Researcher: The target is a MIP18 family-like domain-containing protein from the Patescibacteria group, possibly just one domain of it, and the binder is a nanobody.

Target sequence: MMTKQQVWDKLRKVIDPELKINIVDLGLVYKVTVGKKIHILMTLTSPGCPLAGMFEALVKHALKQLPRIDVDRDVQIELTFDPPWTSDMMSEAAKAELGF

Starting nanobody: DVQLVESGGGLVQPGGSLRLSCAASGRGFSTRVMGWFRQAPGKAREFVVAILGKHIIYDAVSLEGRFTISRDNAKNTVYLQINSLRPEDTAVYYCASIQNAGYDESELINYVDYWGQGTLVTVSS

Folding the sequences together gives this model.
């Protein structure tokens, strides 16, 4: 049986290729719900980012490692910009690494 | 720094309702995770509900939907609507500012960066 923590752990392995920091430490993942489906509410550093589809693919790829999962059927990724992302949303470790 | 001031606590009868308010100071309120915790006499402080933007991002299932969080960004205020009050809801209720989500709700208390002073809710038995 899959837990919310197992999903969070896999999400921490998804690396933003520009910033070289995982998307959880960047504060890009707002909510994880585990029920009949896994629902991930997330954002991007800007609303005009052309790489939105890339992040969806990276997240689904990371979640394929979970047992007994069909990511195309079982995972829903929702992008939101409410609230818009700010650098204050990063973990203290990520802020330190990027010089904030 | 953020300062949080709760209000709205008091004595109510079982089945009653209260709305708690939390006035926040400081910039960036609209992008902070805000939440409510409570502490009954002799018990550990426990998580109730949290909101980011207009999304309820964590909600304690054991409270059966009787506790509803909302926010008014123009007033820098978070509300907790408490319905169908029971004697076991008697507690000091604390407003909290929480570092960004990325944790299971059981860990959220470890990531609170600012607490209010608390407001007492007493439900008569």
């Amino acid at each position: 049986m899959m837990t919310k923590q197992q999903v969070w752990d896999k999400l921490r392995k998804v690396i933003d290729p520009e910033l070289k920091i995982n998307i959880v430490d960047l504060g890009l993942v707002y909510k994880v719900t585990v029920g009949k489906k896994i629902h991930i509410l997330m954002t991007l550093t800007s609303p005009g980012c052309p790489l939105a589809g890339m992040f969806e693919a990276l997240v689904k790829h990371a979640l394929k490692q979970l047992p007994r999962i069909d990511v195309d059927r079982d995972v829903q990724i929702e992008l939101t910009f409410d609230p818009p992302w700010t650098s204050d949303m990063m973990s203290e470790a990520a802020k330190a690494e990027l010089g904030f | 720094d953020v300062q949080l001031v709760e209000s709205g606590g008091g004595l109510v009868q079982p089945g009653g309702s209260l709305r708690l308010s939390c006035a926040a100071s400081g910039r960036g309120f609209s992008t902070r995770v805000m939440g409510w915790f409570r502490q009954a006499p002799g018990k550990a402080r426990e998580f109730v509900v949290a909101i980011l933007g207009k999304h309820i991002i964590y909600d304690a299932v054991s409270l059966e939907g009787r506790f509803t969080i909302s926010r008014d960004n123009a007033k820098n205020t978070v509300y907790l609507q408490i319905n169908s009050l029971r004697p076991e809801d008697t507690a000091v209720y604390y407003c909290a500012s929480i570092q960004n989500a990325g944790y299971d709700e059981s860990e959220l208390i470890n990531y609170v960066d600012y607490w209010g002073q608390g407001t007492l809710v007493t439900v008569s038995s």

Where is the site?

Modeller: It spans target helices (Trp8, Val24, Asp25, Met89), strands (Tyr30, Lys31, Leu41) and loops (Asp82, Pro83, Thr86). Numbering runs sequentially along each chain, without an antibody scheme. All structures and outcomes here come from computational prediction, not measurement.

Researcher: What happens with isoleucine in place of the nanobody's Thr31 and tyrosine in place of Gly102?

Modeller: The pair is expected to reduce affinity. Thr31, in CDR1, originally rests against target Pro83, Thr86 and Met89, while the backbone of Gly102, in CDR3, hydrogen-bonds to target Arg12. The variant has no reliable placement, and either substitution could be responsible.

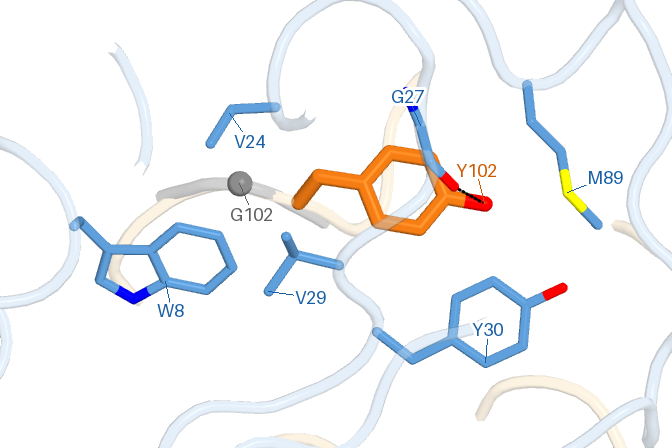
Tyrosine in place of Gly102 near target Trp8, Val24 and Tyr30, with the old side chain gray, the new orange and target residues blue. The close-ups each come from a single predicted structure, whose polar contacts are dashed; the discussion ignores those that don't recur across predictions.

Researcher: And glutamate in place of Ser30?

Modeller: The modelled interaction is essentially unchanged. Either residue at this CDR1 position only grazes target Pro83. The starting design remains the running best.

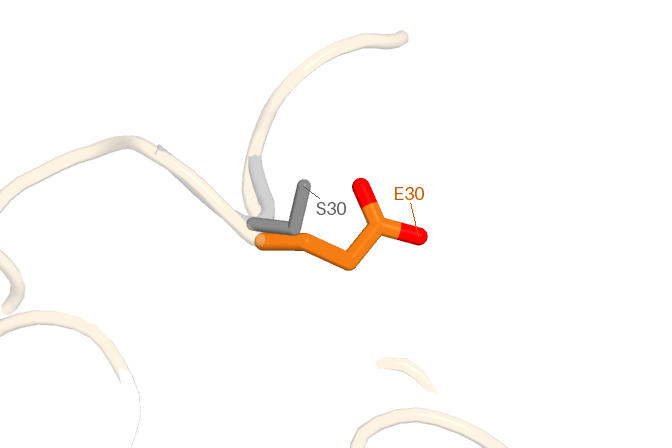
Glutamate in place of Ser30, with no target residue close enough to draw.

Researcher: What about arginine in place of Gly53, with leucine in place of Gly102?

Modeller: That design scores below the start. Gly53, in CDR2, lightly brushes target Pro83, and Gly102 bonds to target Arg12. With both enlarged, the pose becomes uncertain. Crowding is plausible, but at which position is unclear.

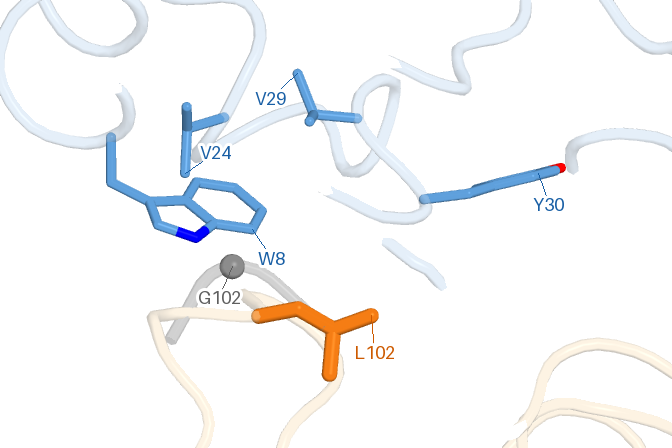
Leucine in place of Gly102, beside target Trp8, Val24 and Tyr30.

Researcher: Glycine in place of Ser30?

Modeller: It scores about level with the start. The faint contact with target Pro83 persists, so this side chain seems to contribute little.

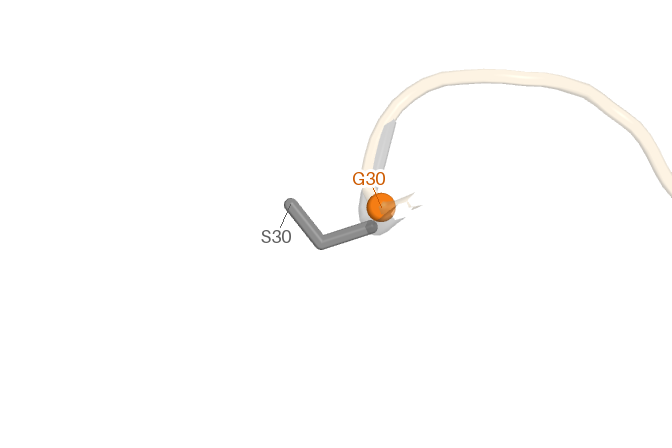
Glycine in place of Ser30, with no target residue near enough to show.

Researcher: How does phenylalanine in place of Ile56 fare?

Modeller: The modelled interface deteriorates. Ile56, in CDR2, hydrogen-bonds through its backbone to target Lys31, whereas the variant finds no dependable pose. A bulky ring may disturb that backbone pairing.

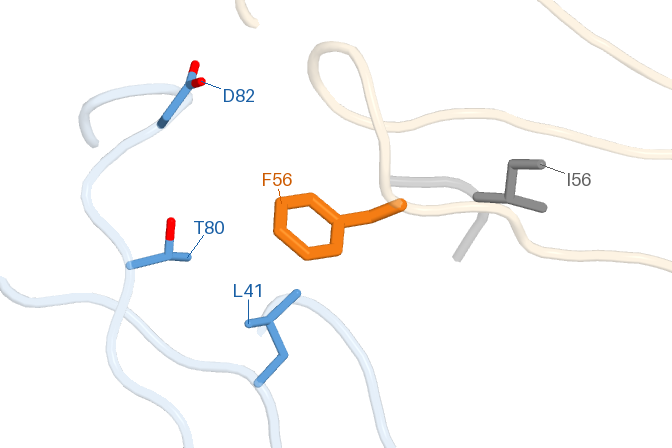
Phenylalanine in place of Ile56, near target Leu41, Thr80 and Asp82.

Researcher: And valine in place of Asp104?

Modeller: This is expected to enhance affinity. The CDR3 aspartate hardly reaches target Lys4 and Gln5, but valine nestles against both, probably because it suits the nonpolar stretches of their side chains. This design becomes the running best.

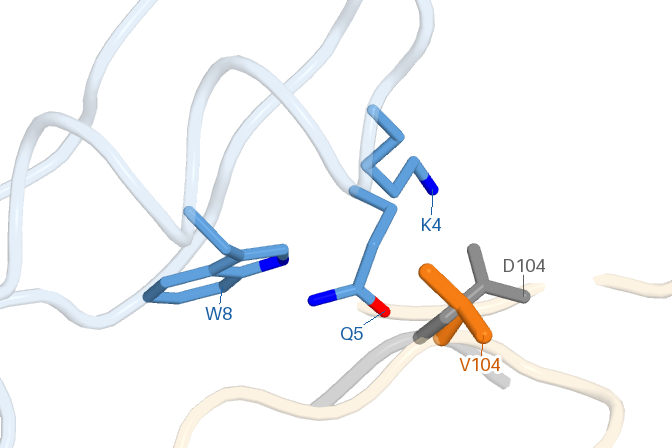
Valine in place of Asp104, with target Lys4, Gln5 and Trp8.

Researcher: What of proline in place of Gly53, plus serine in place of Gly102?

Modeller: The modelled interaction gets much weaker. No trustworthy pose remains to show the fate of their contacts with target Pro83 and Arg12. Glycine permits backbone shapes that other residues resist, which might matter at either position.

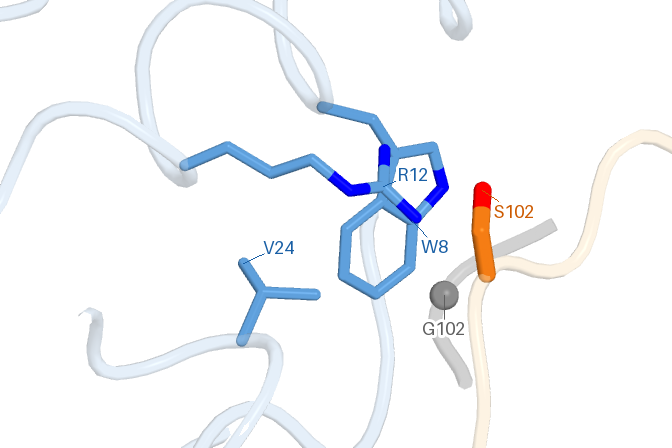
Serine in place of Gly102, overlaid on the earlier pose near target Trp8, Arg12 and Val24.

Researcher: Arginine in place of Asn100?

Modeller: The modelled interface improves. Asparagine, in CDR3, only skims target Gly27, Val29, Tyr30 and Met89. Arginine forms a salt bridge with target Asp25, hydrogen-bonds to the Val24 backbone and lies against Met89 and Ser91, so length and positive charge both appear useful. Binder His55 also gains a hydrogen bond to target Thr80, and binder Ala101 meets target Tyr30. Arg100 joins Val104 in the running best.

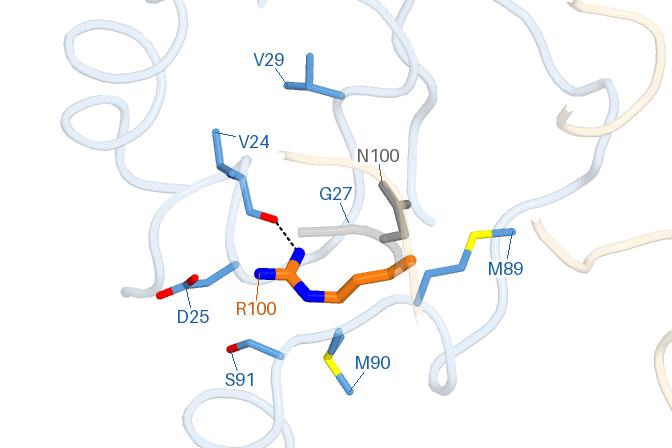
Arginine in place of Asn100, among target Val24, Asp25, Met89 and Ser91.

Researcher: How about histidine in place of Thr31 and aspartate in place of Leu52?

Modeller: Together they score far below the running best. Both original residues lean on target Pro83, and Leu52, in CDR2, also covers target Tyr30. The variant cannot be placed with confidence, and this pair alone cannot say why.

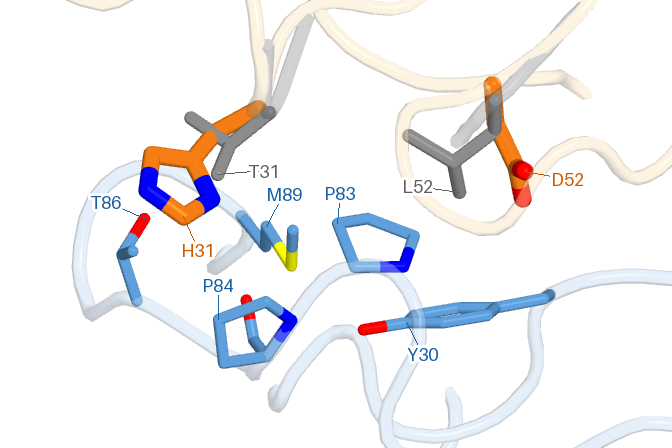
Histidine in place of Thr31 and aspartate in place of Leu52, overlaid on the earlier pose near target Tyr30 and Pro83.

Researcher: And aspartate in place of Leu52 alone?

Modeller: It is expected to reduce affinity sharply, again leaving no reliable pose. Aspartate is therefore damaging enough by itself, probably because burying a charge against the rings of target Tyr30 and Pro83 is costly.

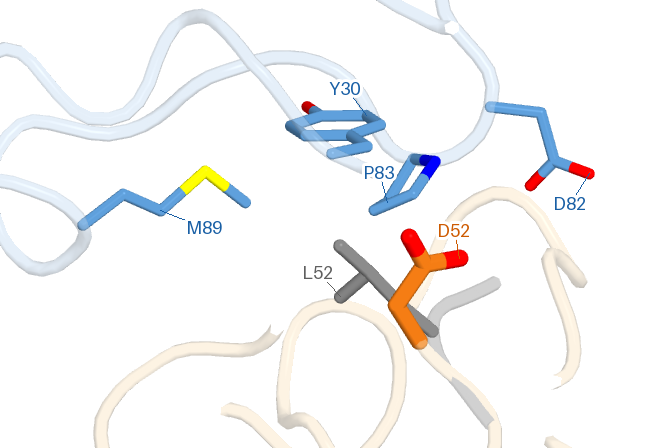
Aspartate in place of Leu52, overlaid on the earlier pose beside target Tyr30 and Pro83.

Researcher: What does isoleucine in place of Lys54 do?

Modeller: The modelled interaction gets weaker. Both residues at this CDR2 position touch target Asp82, so the contacts don't explain it. Losing a positive charge near that acid may matter.

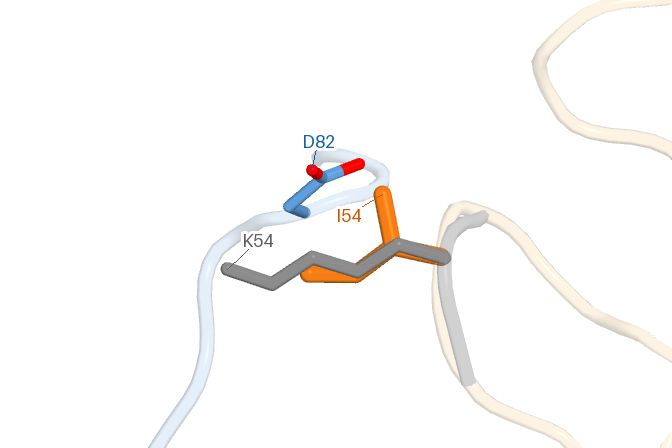
Isoleucine in place of Lys54, beside target Asp82.

Researcher: Histidine in place of Arg100, with valine in place of Gly102?

Modeller: The modelled interface deteriorates greatly. Of arginine's target partners, histidine keeps only Met89, and Val102 loses the bond to target Arg12. Binder His55, Ala101 and Val104 also shed contacts. Binder Tyr103 newly engages target Gln5, Trp8 and Arg12, apparently without compensating. The two substitutions' effects cannot be separated.

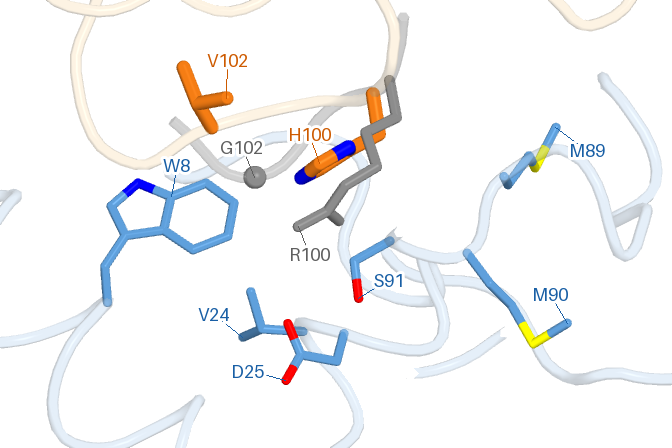
Histidine in place of Arg100 and valine in place of Gly102, near target Trp8, Asp25 and Met89.

Researcher: What about valine in place of Ile56 and proline in place of Ala101?

Modeller: This design scores above the running best and replaces it. Valine preserves the backbone bond to target Lys31. Proline retains alanine's contact with target Tyr30, adds Met89 and may stiffen CDR3. Binder Arg100 now reaches target Met90, Val104 shifts from target Lys4 and Gln5 to Trp8, and Gly102 releases target Arg12. Neither substitution can take sole credit.

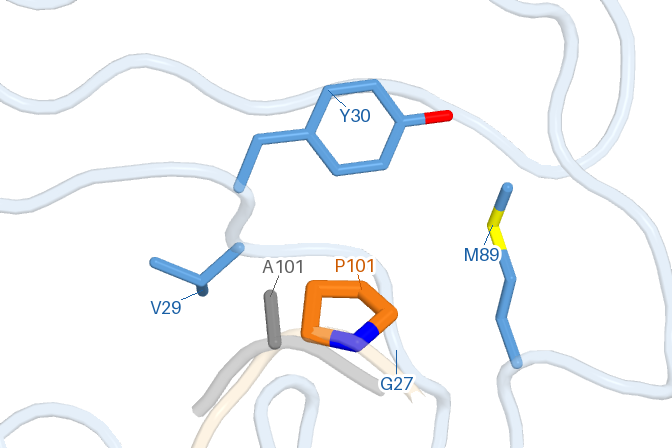
Proline in place of Ala101, near target Val29, Tyr30 and Met89.

Researcher: Leucine in place of Arg100?

Modeller: The modelled interaction becomes far weaker. Leucine cannot make the polar bonds to target Asp25 and Val24, and touches only Ser91. Binder Pro101 and Val104 lose target Met89 and Trp8, respectively. Gly102 regains its bond to target Arg12, but that seems a poor exchange.

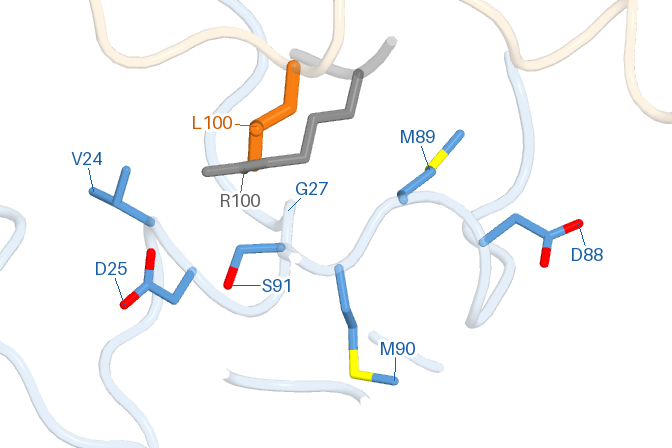
Leucine in place of Arg100, near target Val24, Asp25 and Ser91.

Researcher: And glutamate in place of Leu52?

Modeller: A large reduction in affinity is expected. Leucine's fit against target Tyr30 and Pro83 gives way to an uncertain pose. Lengthening the acid evidently makes it no more suitable for this nonpolar patch.

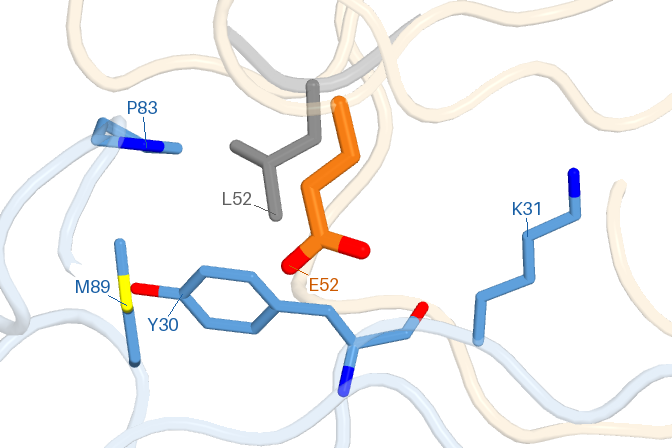
Glutamate in place of Leu52, overlaid on the earlier pose near target Tyr30, Lys31 and Pro83.

Researcher: Phenylalanine in place of Leu52?

Modeller: It scores below the running best, though less drastically than the acids. The ring keeps target Tyr30 and Pro83 and adds Met89. Binder Gln99 and Arg100 gain hydrogen bonds to the target backbone, but Arg100 loses its salt bridge and Thr31 leaves target Pro83 and Thr86. The extra bulk may displace its neighbours.

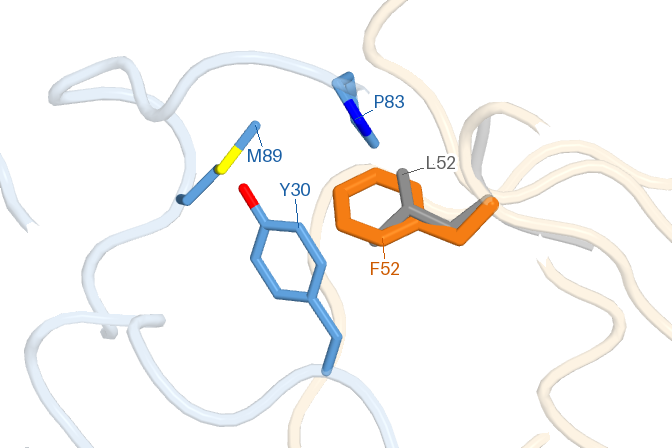
Phenylalanine in place of Leu52, among target Tyr30, Pro83 and Met89.

Researcher: What happens with serine in place of Gly28 and alanine in place of Pro101?

Modeller: The modelled interface deteriorates. Position 28, in CDR1, makes no lasting contact either way. Alanine keeps target Tyr30 but loses Met89, and binder Arg100 and Val104 lose target Met90 and Trp8, though other contacts form. This suggests proline helps, although the serine could also matter.

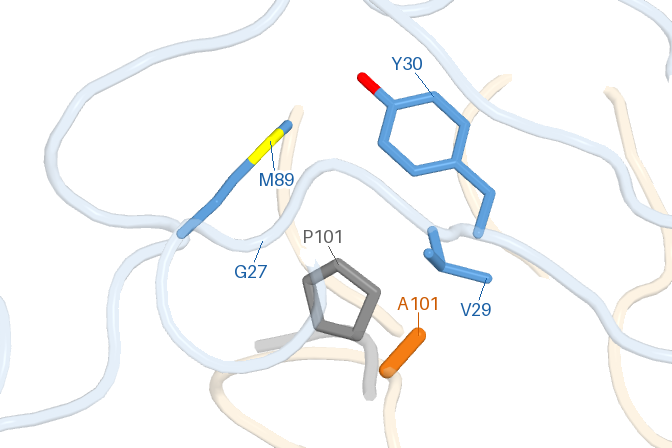
Alanine in place of Pro101, near target Val29, Tyr30 and Met89.

Researcher: And serine in place of Arg100?

Modeller: That is expected to reduce affinity greatly. Arginine's network shrinks to a hydrogen bond with the target Met89 backbone, and binder Thr31 and Lys54 lose target Pro83 and Asp82, respectively. Serine is short and uncharged, so it cannot replace the salt bridge.

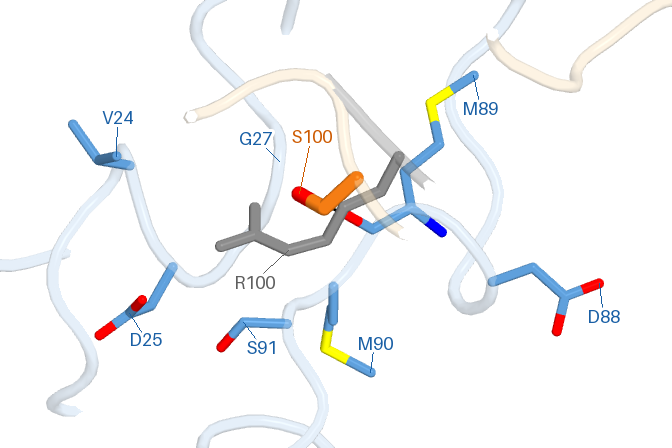
Serine in place of Arg100, near target Asp25, Met89 and Ser91.

Researcher: Which design is best overall?

Modeller: The one carrying Val56, Arg100, Pro101 and Val104. It scores far above the start, with a confidently predicted interface.

Final nanobody: DVQLVESGGGLVQPGGSLRLSCAASGRGFSTRVMGWFRQAPGKAREFVVAILGKHVIYDAVSLEGRFTISRDNAKNTVYLQINSLRPEDTAVYYCASIQRPGYVESELINYVDYWGQGTLVTVSS

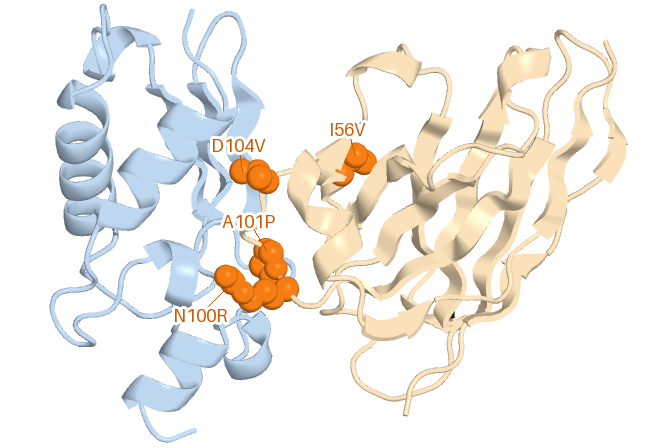
The final complex, with the target pale blue, the binder pale orange and side chains differing from the start as orange spheres.

Researcher: So what does this target want from a binder?

Modeller: The predictions favor arginine at binder position 100, reaching target Asp25 and the Val24 backbone, and leucine at 52, against target Tyr30 and Pro83. They favor valine at 104 beside the target helix bearing Trp8, and probably proline at 101 against target Tyr30 and Met89. In CDR2, they support keeping Lys54 near target Asp82, His55 bonding to target Thr80 and Asp82, and valine or isoleucine at 56, whose backbone pairs with target Lys31. Binder position 30 appears tolerant.

They disfavor acids at binder position 52, phenylalanine at 52 or 56, and leucine or serine at 100. Binder Thr31, Gly53 and Gly102 seem safest kept, although that evidence comes only from paired substitutions.